Substitutions in a minibinder against ribosome biogenesis GTPase A

This site on ribosome biogenesis GTPase A from Eubacteriales asks a binder to cover greasy side chains while accommodating the charges and backbone groups right beside them. It is made mostly of loops, including an aromatic stretch near the N terminus and a segment where isoleucines sit among acidic residues and an arginine.

The target sequence is: MALRIHWYPGHMSKARRIIKENIRLVDLVIELRDARIPRSSANPEFELLSRNKERMILLNKKDLADPAKTQEWIDYFMTQGVRGQALNCLNASDIRELKKTIIQTAGQKQKAVKERKGIRKAIRIMVVGIPNVGKSTLINRLAGGAKARTEDRPGVTRGKQWVKIHPFIDLLDTPGLLWPKSDDQNAMLNLAFIGSIRDEIIDLVELANTFLDTIMDRYPGPVAARYKLENIEGMKGYQLLEVICKNQGWIRTGGIPDLERGAKQLLNDFRSGRLGGITLETP

The starting binder, a helical 65-residue design, is: MSEKEELEEIFEENKDFFEKYLKKVRKKTGEEGIKFELDDLEDFFRFIFNEMTEEEFLEEIRKRR

The two are predicted to dock like this:
Amino acid sequence: MALRIHWYPGHMSKARRIIKENIRLVDLVIELRDARIPRSSANPEFELLSRNKERMILLNKKDLADPAKTQEWIDYFMTQGVRGQALNCLNASDIRELKKTIIQTAGQKQKAVKERKGIRKAIRIMVVGIPNVGKSTLINRLAGGAKARTEDRPGVTRGKQWVKIHPFIDLLDTPGLLWPKSDDQNAMLNLAFIGSIRDEIIDLVELANTFLDTIMDRYPGPVAARYKLENIEGMKGYQLLEVICKNQGWIRTGGIPDLERGAKQLLNDFRSGRLGGITLETP
Amino acid sequence: MSEKEELEEIFEENKDFFEKYLKKVRKKTGEEGIKFELDDLEDFFRFIFNEMTEEEFLEEIRKRR
């Protein structure tokens, strides 16, 4: 495989320190991940930094994932003592359900404190995640969508601000981003498949071949239907990509399959959901 | 391991990958003097995770020279 990156970027020590400081200010830490790759879009540092805090895992972009697999992951998080919930943060109904869940979970603790002290306090939350999981969009949708905000990026410094998203819930408006932290080449491949790694630094034909090798055991039907493939049992990814190119008319001068075009189109079809909901990892 | 030691290890582990990319850039642009150095790591990760465009990334490398 052409993608071999070992990462633990040292520049993340500032971002890690800021996140650690901000976690102390909140009651609930919400880790946002991509529903297609729940393990690969995690950063273990978030769990470590929030181990003494209430945690919740959100699987974003559920519309691009296999719903049965999404449920398997949510069930798995429950066995680990962590509440999981799937959403499409662009869907207003999903945002309303998330707010309801936050209020139910945090409201039970607030009730207990109120009964003992006679005071009602706002529940403080923050959202964390790796790049490209939709953190900025989620924050804007939780806040009601109208405020202009600076885009969240690792290394961007802002003063601490609280946004009231419900009479009893305050959201910390702060960068909560860390780069992916994984020595596992499979995690790097999954990030590349969903487009979290810039295509320009990757051998897209090799990536597409590997993608096909990865999904054809579990999702042969959607791929075959999309590209009108027949008699493909046992084919390797590189063979499938050639057939896809021929069937789609992606041919260069001389009748040679345009593998670069085919790789790009295949990955775009996956990333946009045109192959249906596909999940690349199981618990 | 100290933060400095981790940075140097990450740099060495990614050096070959980044040099492979720079060979493509040199071929495309004709710039033979572009090199990957330790101080380029942050921008490198910004670039590969789509937080920085290729032109922005190359400009920052050029500035540190």

All structures and outcomes here are computed predictions, with no binding measured. Each trial modifies the best design so far, called the baseline.

Trial 1 is Ile10→His/Ile48→Glu. Ile10, in the binder's first helix, rests on target Tyr8, while Ile48, in the second, touches target Ile201 and shares a backbone hydrogen bond with Arg198. In the modelled complex, the variant binds less favorably than the baseline and is dropped. No reliable pose emerges, though a carboxylate beside Ile201 could plausibly be costly to bury.

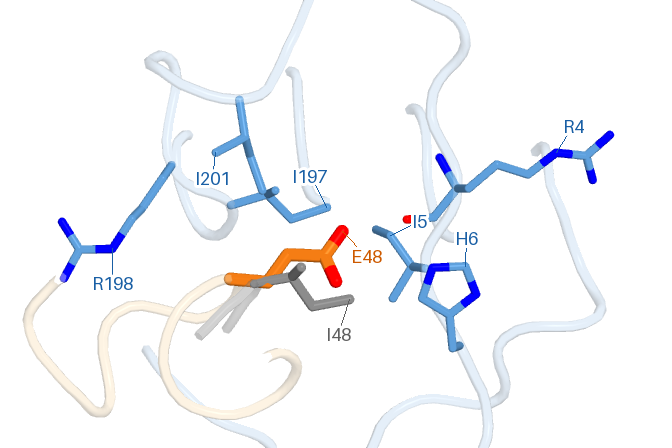
Binder Ile48→Glu, with the old side chain gray, the new one orange, and target residues including Ile197, Arg198 and Ile201 blue. Only one of the repeated predictions is pictured each time, with dashes for its possible hydrogen bonds; the text counts only contacts that most of the models share.

Trial 2, Glu42→Ala/Glu51→Asn, replaces a second-helix glutamate lying against target His11 and a loop glutamate lying against target Trp179. Predicted affinity is reduced, so the baseline stands. The variant cannot be placed with confidence, which leaves the cause open.

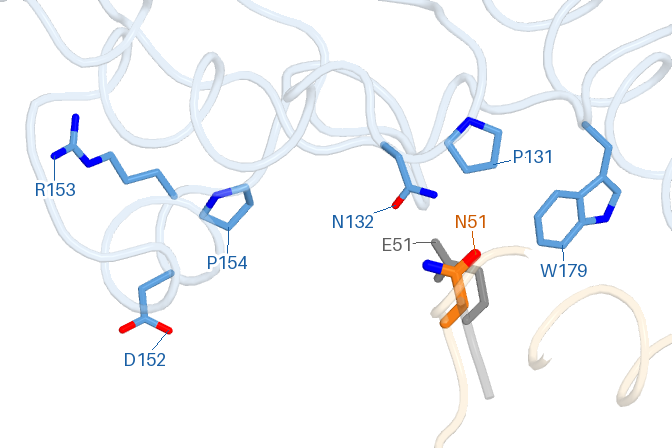
Binder Glu51→Asn, shown with target Pro131, Asn132, Arg153 and Trp179.

Trial 3 makes Lys20→Ile/Tyr21→Phe in the first helix. Lys20 has no consistent partner, and Tyr21 touches target Ile201. The variant shows greatly improved predicted binding and becomes the baseline. Ile20 now covers Ile201, and Phe21 lies against target Glu200. Binder Ile10 and Glu13 also reach target His6, although binder Arg46 leaves Trp179. A branched hydrocarbon probably suits the target's isoleucine better than lysine does, but the two substitutions cannot be credited separately.

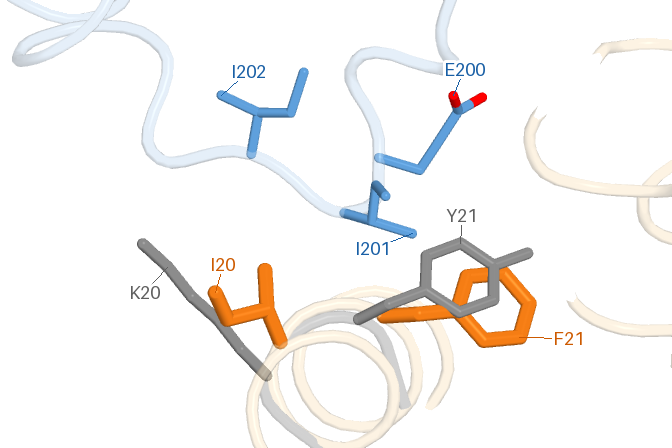
Binder Lys20→Ile/Tyr21→Phe beside target Glu200, Ile201 and Ile202, with the earlier binder overlaid on the variant's pose.

Trial 4 is Ile10→Trp/Arg46→Asn. Ile10 sits against target His6, Trp7 and Tyr8, and Arg46, in the second helix, hydrogen-bonds to the backbone of target Pro154. Affinity is estimated to be far lower than the baseline's, and the pair is discarded. Trp10 adds target Ile5 and a bond to the His6 backbone, while Asn46 only grazes Trp179. However, binder Glu13 loses its bond to His6, and binder Phe17 leaves target Leu3 and Arg4. The bulky indole may make its contacts at its neighbors' expense.

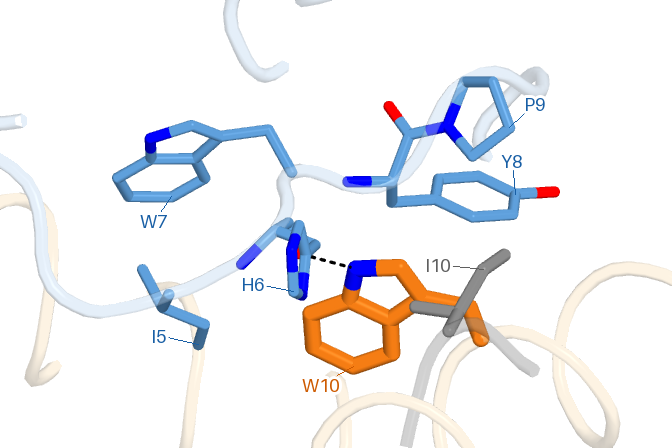
Binder Ile10→Trp with the target stretch from Ile5 to Pro9.

Trial 5 is Phe17→Asn/Ile48→Ala. Phe17, in the first helix, touches target Leu3, Arg4, Ile5 and Ile201, and the Ile48 side chain meets target Ile197 and Ile201. With these substitutions affinity is expected to increase, and both are carried forward. Asn17 keeps Leu3 and hydrogen-bonds to the Ile201 backbone, while Ala48 retains the backbone bond to Arg198. Binder Ile20 gains target Asp203, and binder Phe47 gains Ile201. Smaller side chains may let this target loop settle closer, with the amide satisfying a backbone group that a phenyl ring cannot. Either substitution could be responsible.

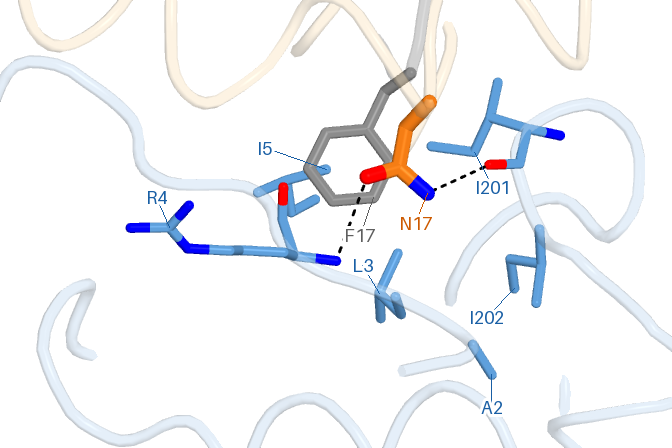
Binder Phe17→Asn with target Leu3, Arg4, Ile5 and Ile201.

Trial 6 is Ile20→Asn/Phe49→Trp. Ile20 spans target Ile201, Ile202 and Asp203, and Phe49, ending the second helix, nestles among target Pro131, Trp179, Pro180 and Ile197. The takeaway is that predicted binding deteriorates sharply, so neither is kept. Asn20 makes only glancing contact, and binder Asn17 loses its backbone bond. Trp49 reaches target Ile5, Met188 and Leu191 but leaves Pro131, while binder Phe45 comes off Trp179. Lost hydrophobic cover and an oversized ring could both contribute.

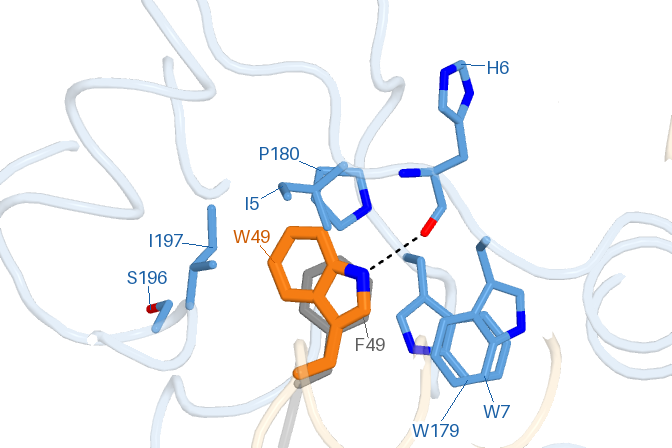
Binder Phe49→Trp among target Ile5, His6, Trp179, Pro180 and Ile197.

Trial 7, Asn50→Val/Glu51→Met, changes the loop after the second helix, where Asn50 hydrogen-bonds to target Arg198 and Glu51 to target Trp179. The modelled variant binds far less favorably, and the baseline stays. There is no trustworthy pose to inspect, but these nonpolar side chains are poorly equipped to replace either hydrogen bond.

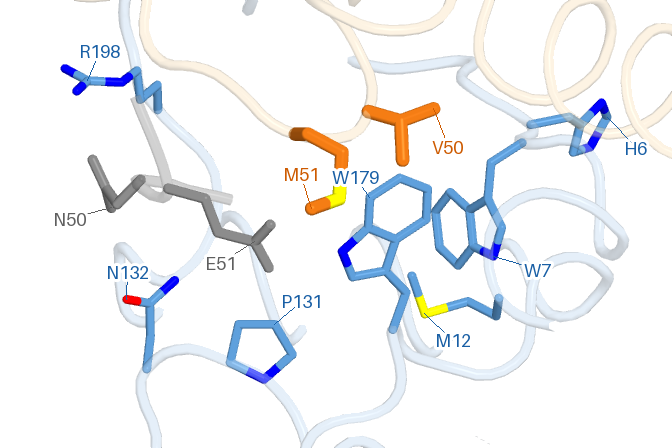
Binder Asn50→Val/Glu51→Met overlaid on the baseline's pose, with target Asn132, Trp179 and Arg198.

Trial 8 makes Glu6→Lys/Ile10→Trp in the first helix. Binder Glu6 brushes target Pro9, and Ile10 contacts target His6 and Trp7. Computed affinity is reduced, and the variant is set aside. Lys6 finds no lasting partner, while Trp10 lies on target Tyr8 and Pro9 instead. Together with trial 4, this suggests that tryptophan fits poorly here, although neither trial tests it alone.

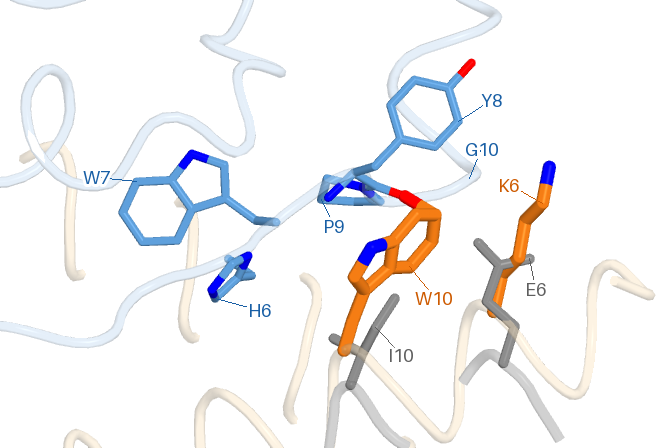
Binder Glu6→Lys/Ile10→Trp with target His6, Trp7, Tyr8 and Pro9.

Trial 9, Glu42→Asp/Glu51→Ala, shortens the side chains that touch target His11 and bond to target Trp179, respectively. Estimated affinity is lower than the baseline's, so both glutamates stay. Asp42 still reaches His11, but Ala51 has no stable contact, and binder Lys24 loses a bond to the backbone of target Ile202. These losses may outweigh a new bond from binder Glu3 to target Tyr8.

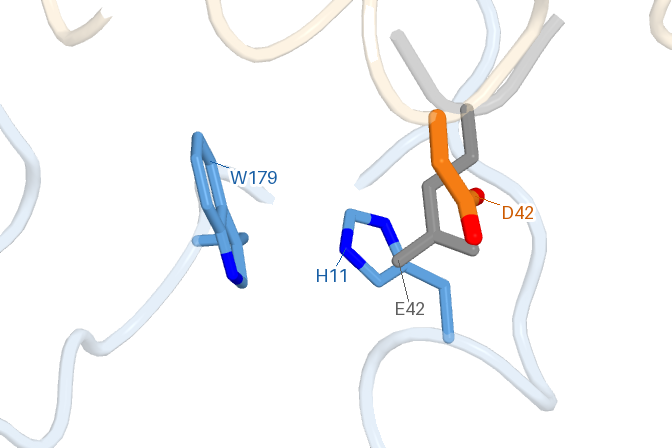
Binder Glu42→Asp with target His11 and Trp179.

Trial 10 is Asn17→His/Phe45→Leu. Asn17 links target Leu3 with the Ile201 backbone, and Phe45, in the second helix, contacts target His6, Trp7 and Trp179. Affinity is predicted to stay about where it is, and the baseline is retained. His17 preserves the asparagine's contacts, adds target Arg4 and Ile5, and bonds to the Arg4 backbone. Leu45 holds both tryptophans but loses His6. Both substitutions may be tolerated, or a gain at one may offset a loss at the other.

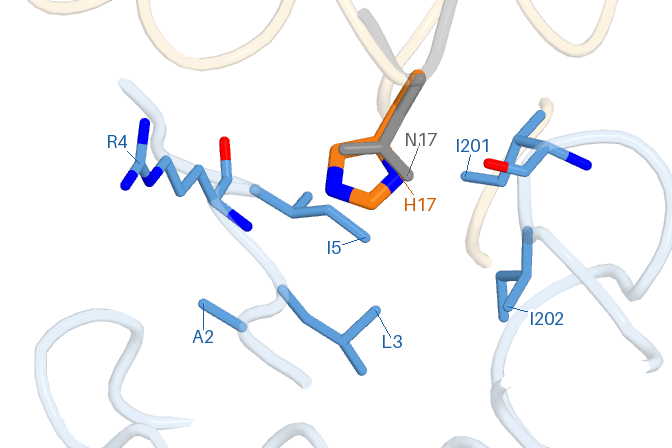
Binder Asn17→His with target Leu3, Arg4, Ile5 and Ile201.

Trial 11, Glu6→Arg/Phe45→Trp, alters the binder's light touch on target Pro9 and the ring that meets target His6, Trp7 and Trp179. The upshot is that modelled binding deteriorates, and the pair is dropped. Arg6 has no regular contact, Trp45 retains only Trp7, and binder Glu51 loses its bond to Trp179. The larger ring seems unable to bridge the two tryptophans as phenylalanine and leucine do.

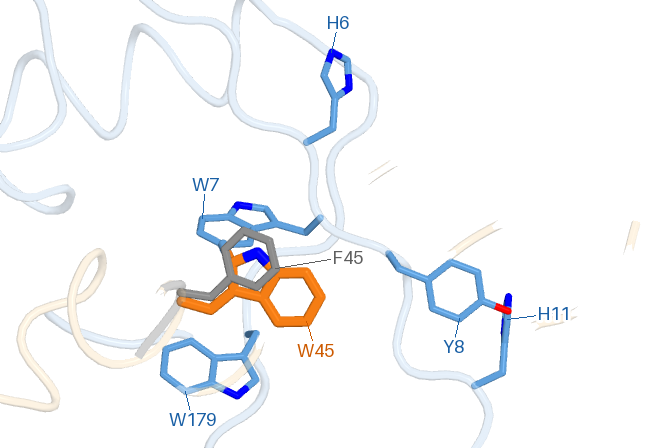
Binder Phe45→Trp with target His6, Trp7, His11 and Trp179.

Trial 12 is Glu3→Asp/Ile20→Ser. Glu3, near the start of the binder's first helix, has no persistent contact, whereas Ile20 lies along target Ile201 to Asp203. In the computed complex, the variant binds much less favorably and is rejected. Asp3 picks up target Met12, but Ser20 no longer engages the target. Binder Asn17 loses its bond to Ile201, and binder Lys24 loses its bond to target Asp199 and its packing against Glu200. As in trial 6, a polar residue at position 20 appears to loosen neighboring contacts too.

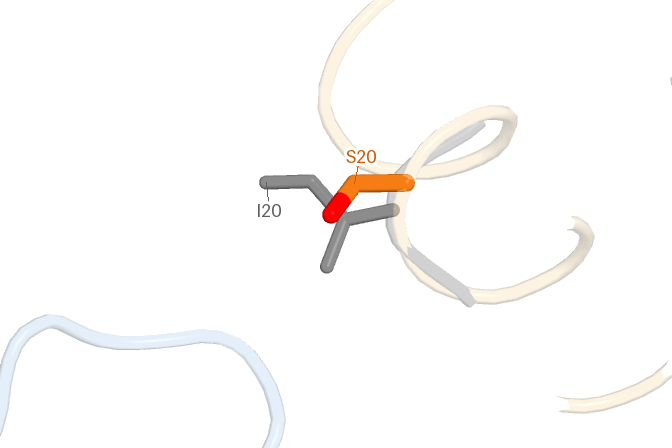
Binder Ile20→Ser, with the earlier binder overlaid on the variant's pose and no target residue near enough to draw.

Trial 13 makes Glu13→Lys/Asn17→His in the first helix. Glu13 forms a salt bridge with target Arg4 and a hydrogen bond with His6, while Asn17 meets target Leu3 and Ile201. The variant shows essentially unchanged predicted binding and is not adopted. Lys13 still leans on His6 but makes neither polar interaction, and His17 again bonds to the backbones of Arg4 and Ile201. Either the salt bridge is worth little, as is common on exposed surfaces, or histidine makes up for it.

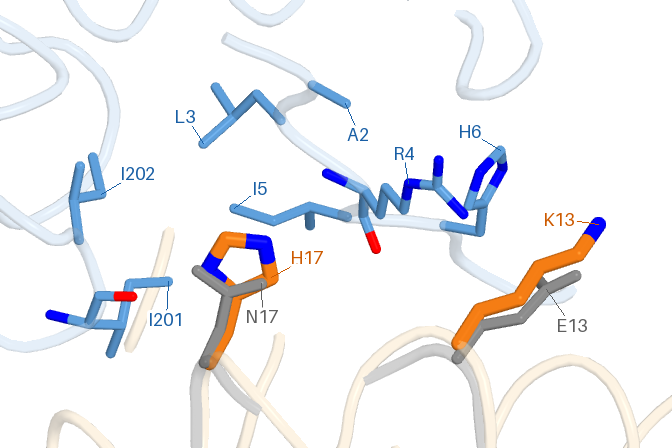
Binder Glu13→Lys/Asn17→His with target Leu3, Arg4, His6 and Ile201.

Trial 14 is Phe21→Val/Glu51→Lys. Phe21 rests on target Glu200, and Glu51 bonds to target Trp179. Affinity is estimated to be far below the baseline's, so neither is kept. Val21 shifts to target Ile201, and Lys51 turns to target Pro131 and Asn132. Binder Ile10, Asn17 and Ile20 each lose a contact. Lysine cannot accept a hydrogen bond from the indole NH, and the smaller valine may reseat the first helix, so both are suspects.

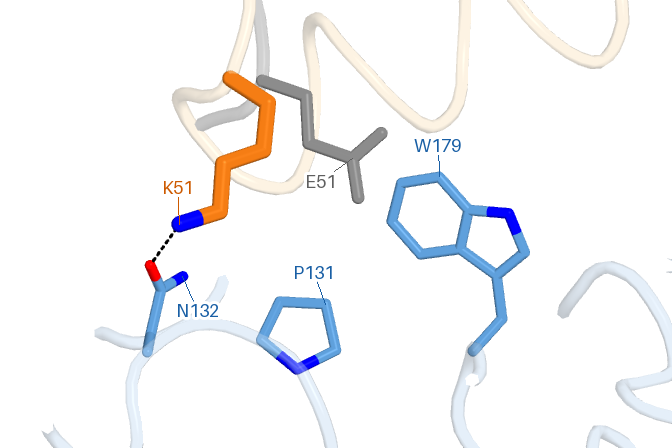
Binder Glu51→Lys with target Pro131, Asn132 and Trp179.

Trial 15, Glu3→Gln/Phe45→Gln, replaces an unengaged glutamate and the ring against target His6, Trp7 and Trp179. Affinity is expected to decrease, leaving the baseline in place. Gln3 just skims target Tyr8, while Gln45 touches both tryptophans and bonds to the His6 backbone. That bond probably does not repay the cost of stripping water from an amide between aromatic rings.

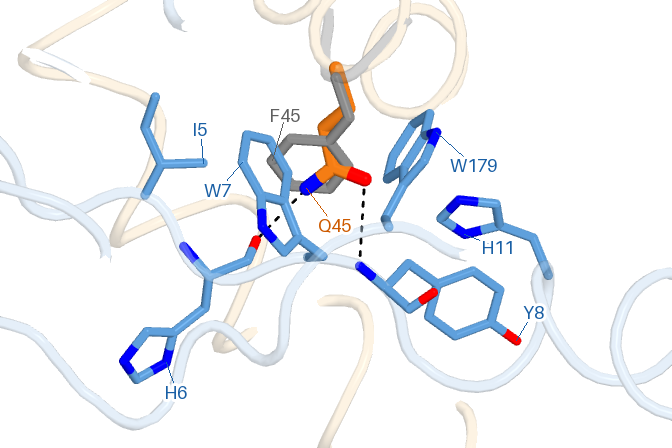
Binder Phe45→Gln with target His6, Trp7 and Trp179.

The best design overall comes from trial 5 and carries Phe17→Asn/Lys20→Ile/Tyr21→Phe/Ile48→Ala. It is predicted to bind far better than the starting design, with a confidently modelled interface.

Its sequence is: MSEKEELEEIFEENKDNFEIFLKKVRKKTGEEGIKFELDDLEDFFRFAFNEMTEEEFLEEIRKRR

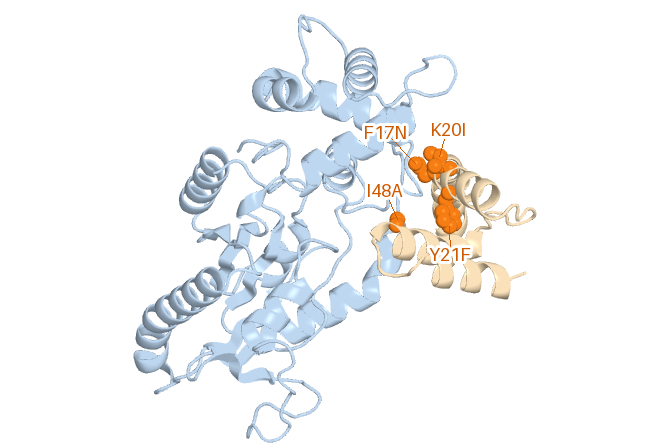
The whole final complex, with the target pale blue, the binder pale orange and the side chains that differ from the start as orange spheres.

So what does this target want? Every trial changes two residues, so preferences at single positions are inferences. Along the binder's first helix, the predictions favor a hydrophobic Ile20 against target Ile201 and Ile202, with Phe21 beside it and Lys24 bonding to that loop's backbone. They also favor a moderately sized Ile10 against target His6 and Trp7, and asparagine or histidine at position 17 to bond to the Ile201 backbone.

In the second helix and the following loop, they favor phenylalanine, or perhaps leucine, at 45 across target Trp7 and Trp179, and Phe49 against target Trp179, Pro180 and Ile197. Alanine suffices at 48, where the backbone bonds to target Arg198. Binder Asn50 and Glu51 supply hydrogen bonds to Arg198 and Trp179, and every variant replacing Glu51 scores worse.

The predictions disfavor designs with small polar residues at binder position 20, glutamine at 45, glutamate at 48, or tryptophan at 10, 45 or 49. Even when a larger side chain touches more of the target, check what its neighbors give up.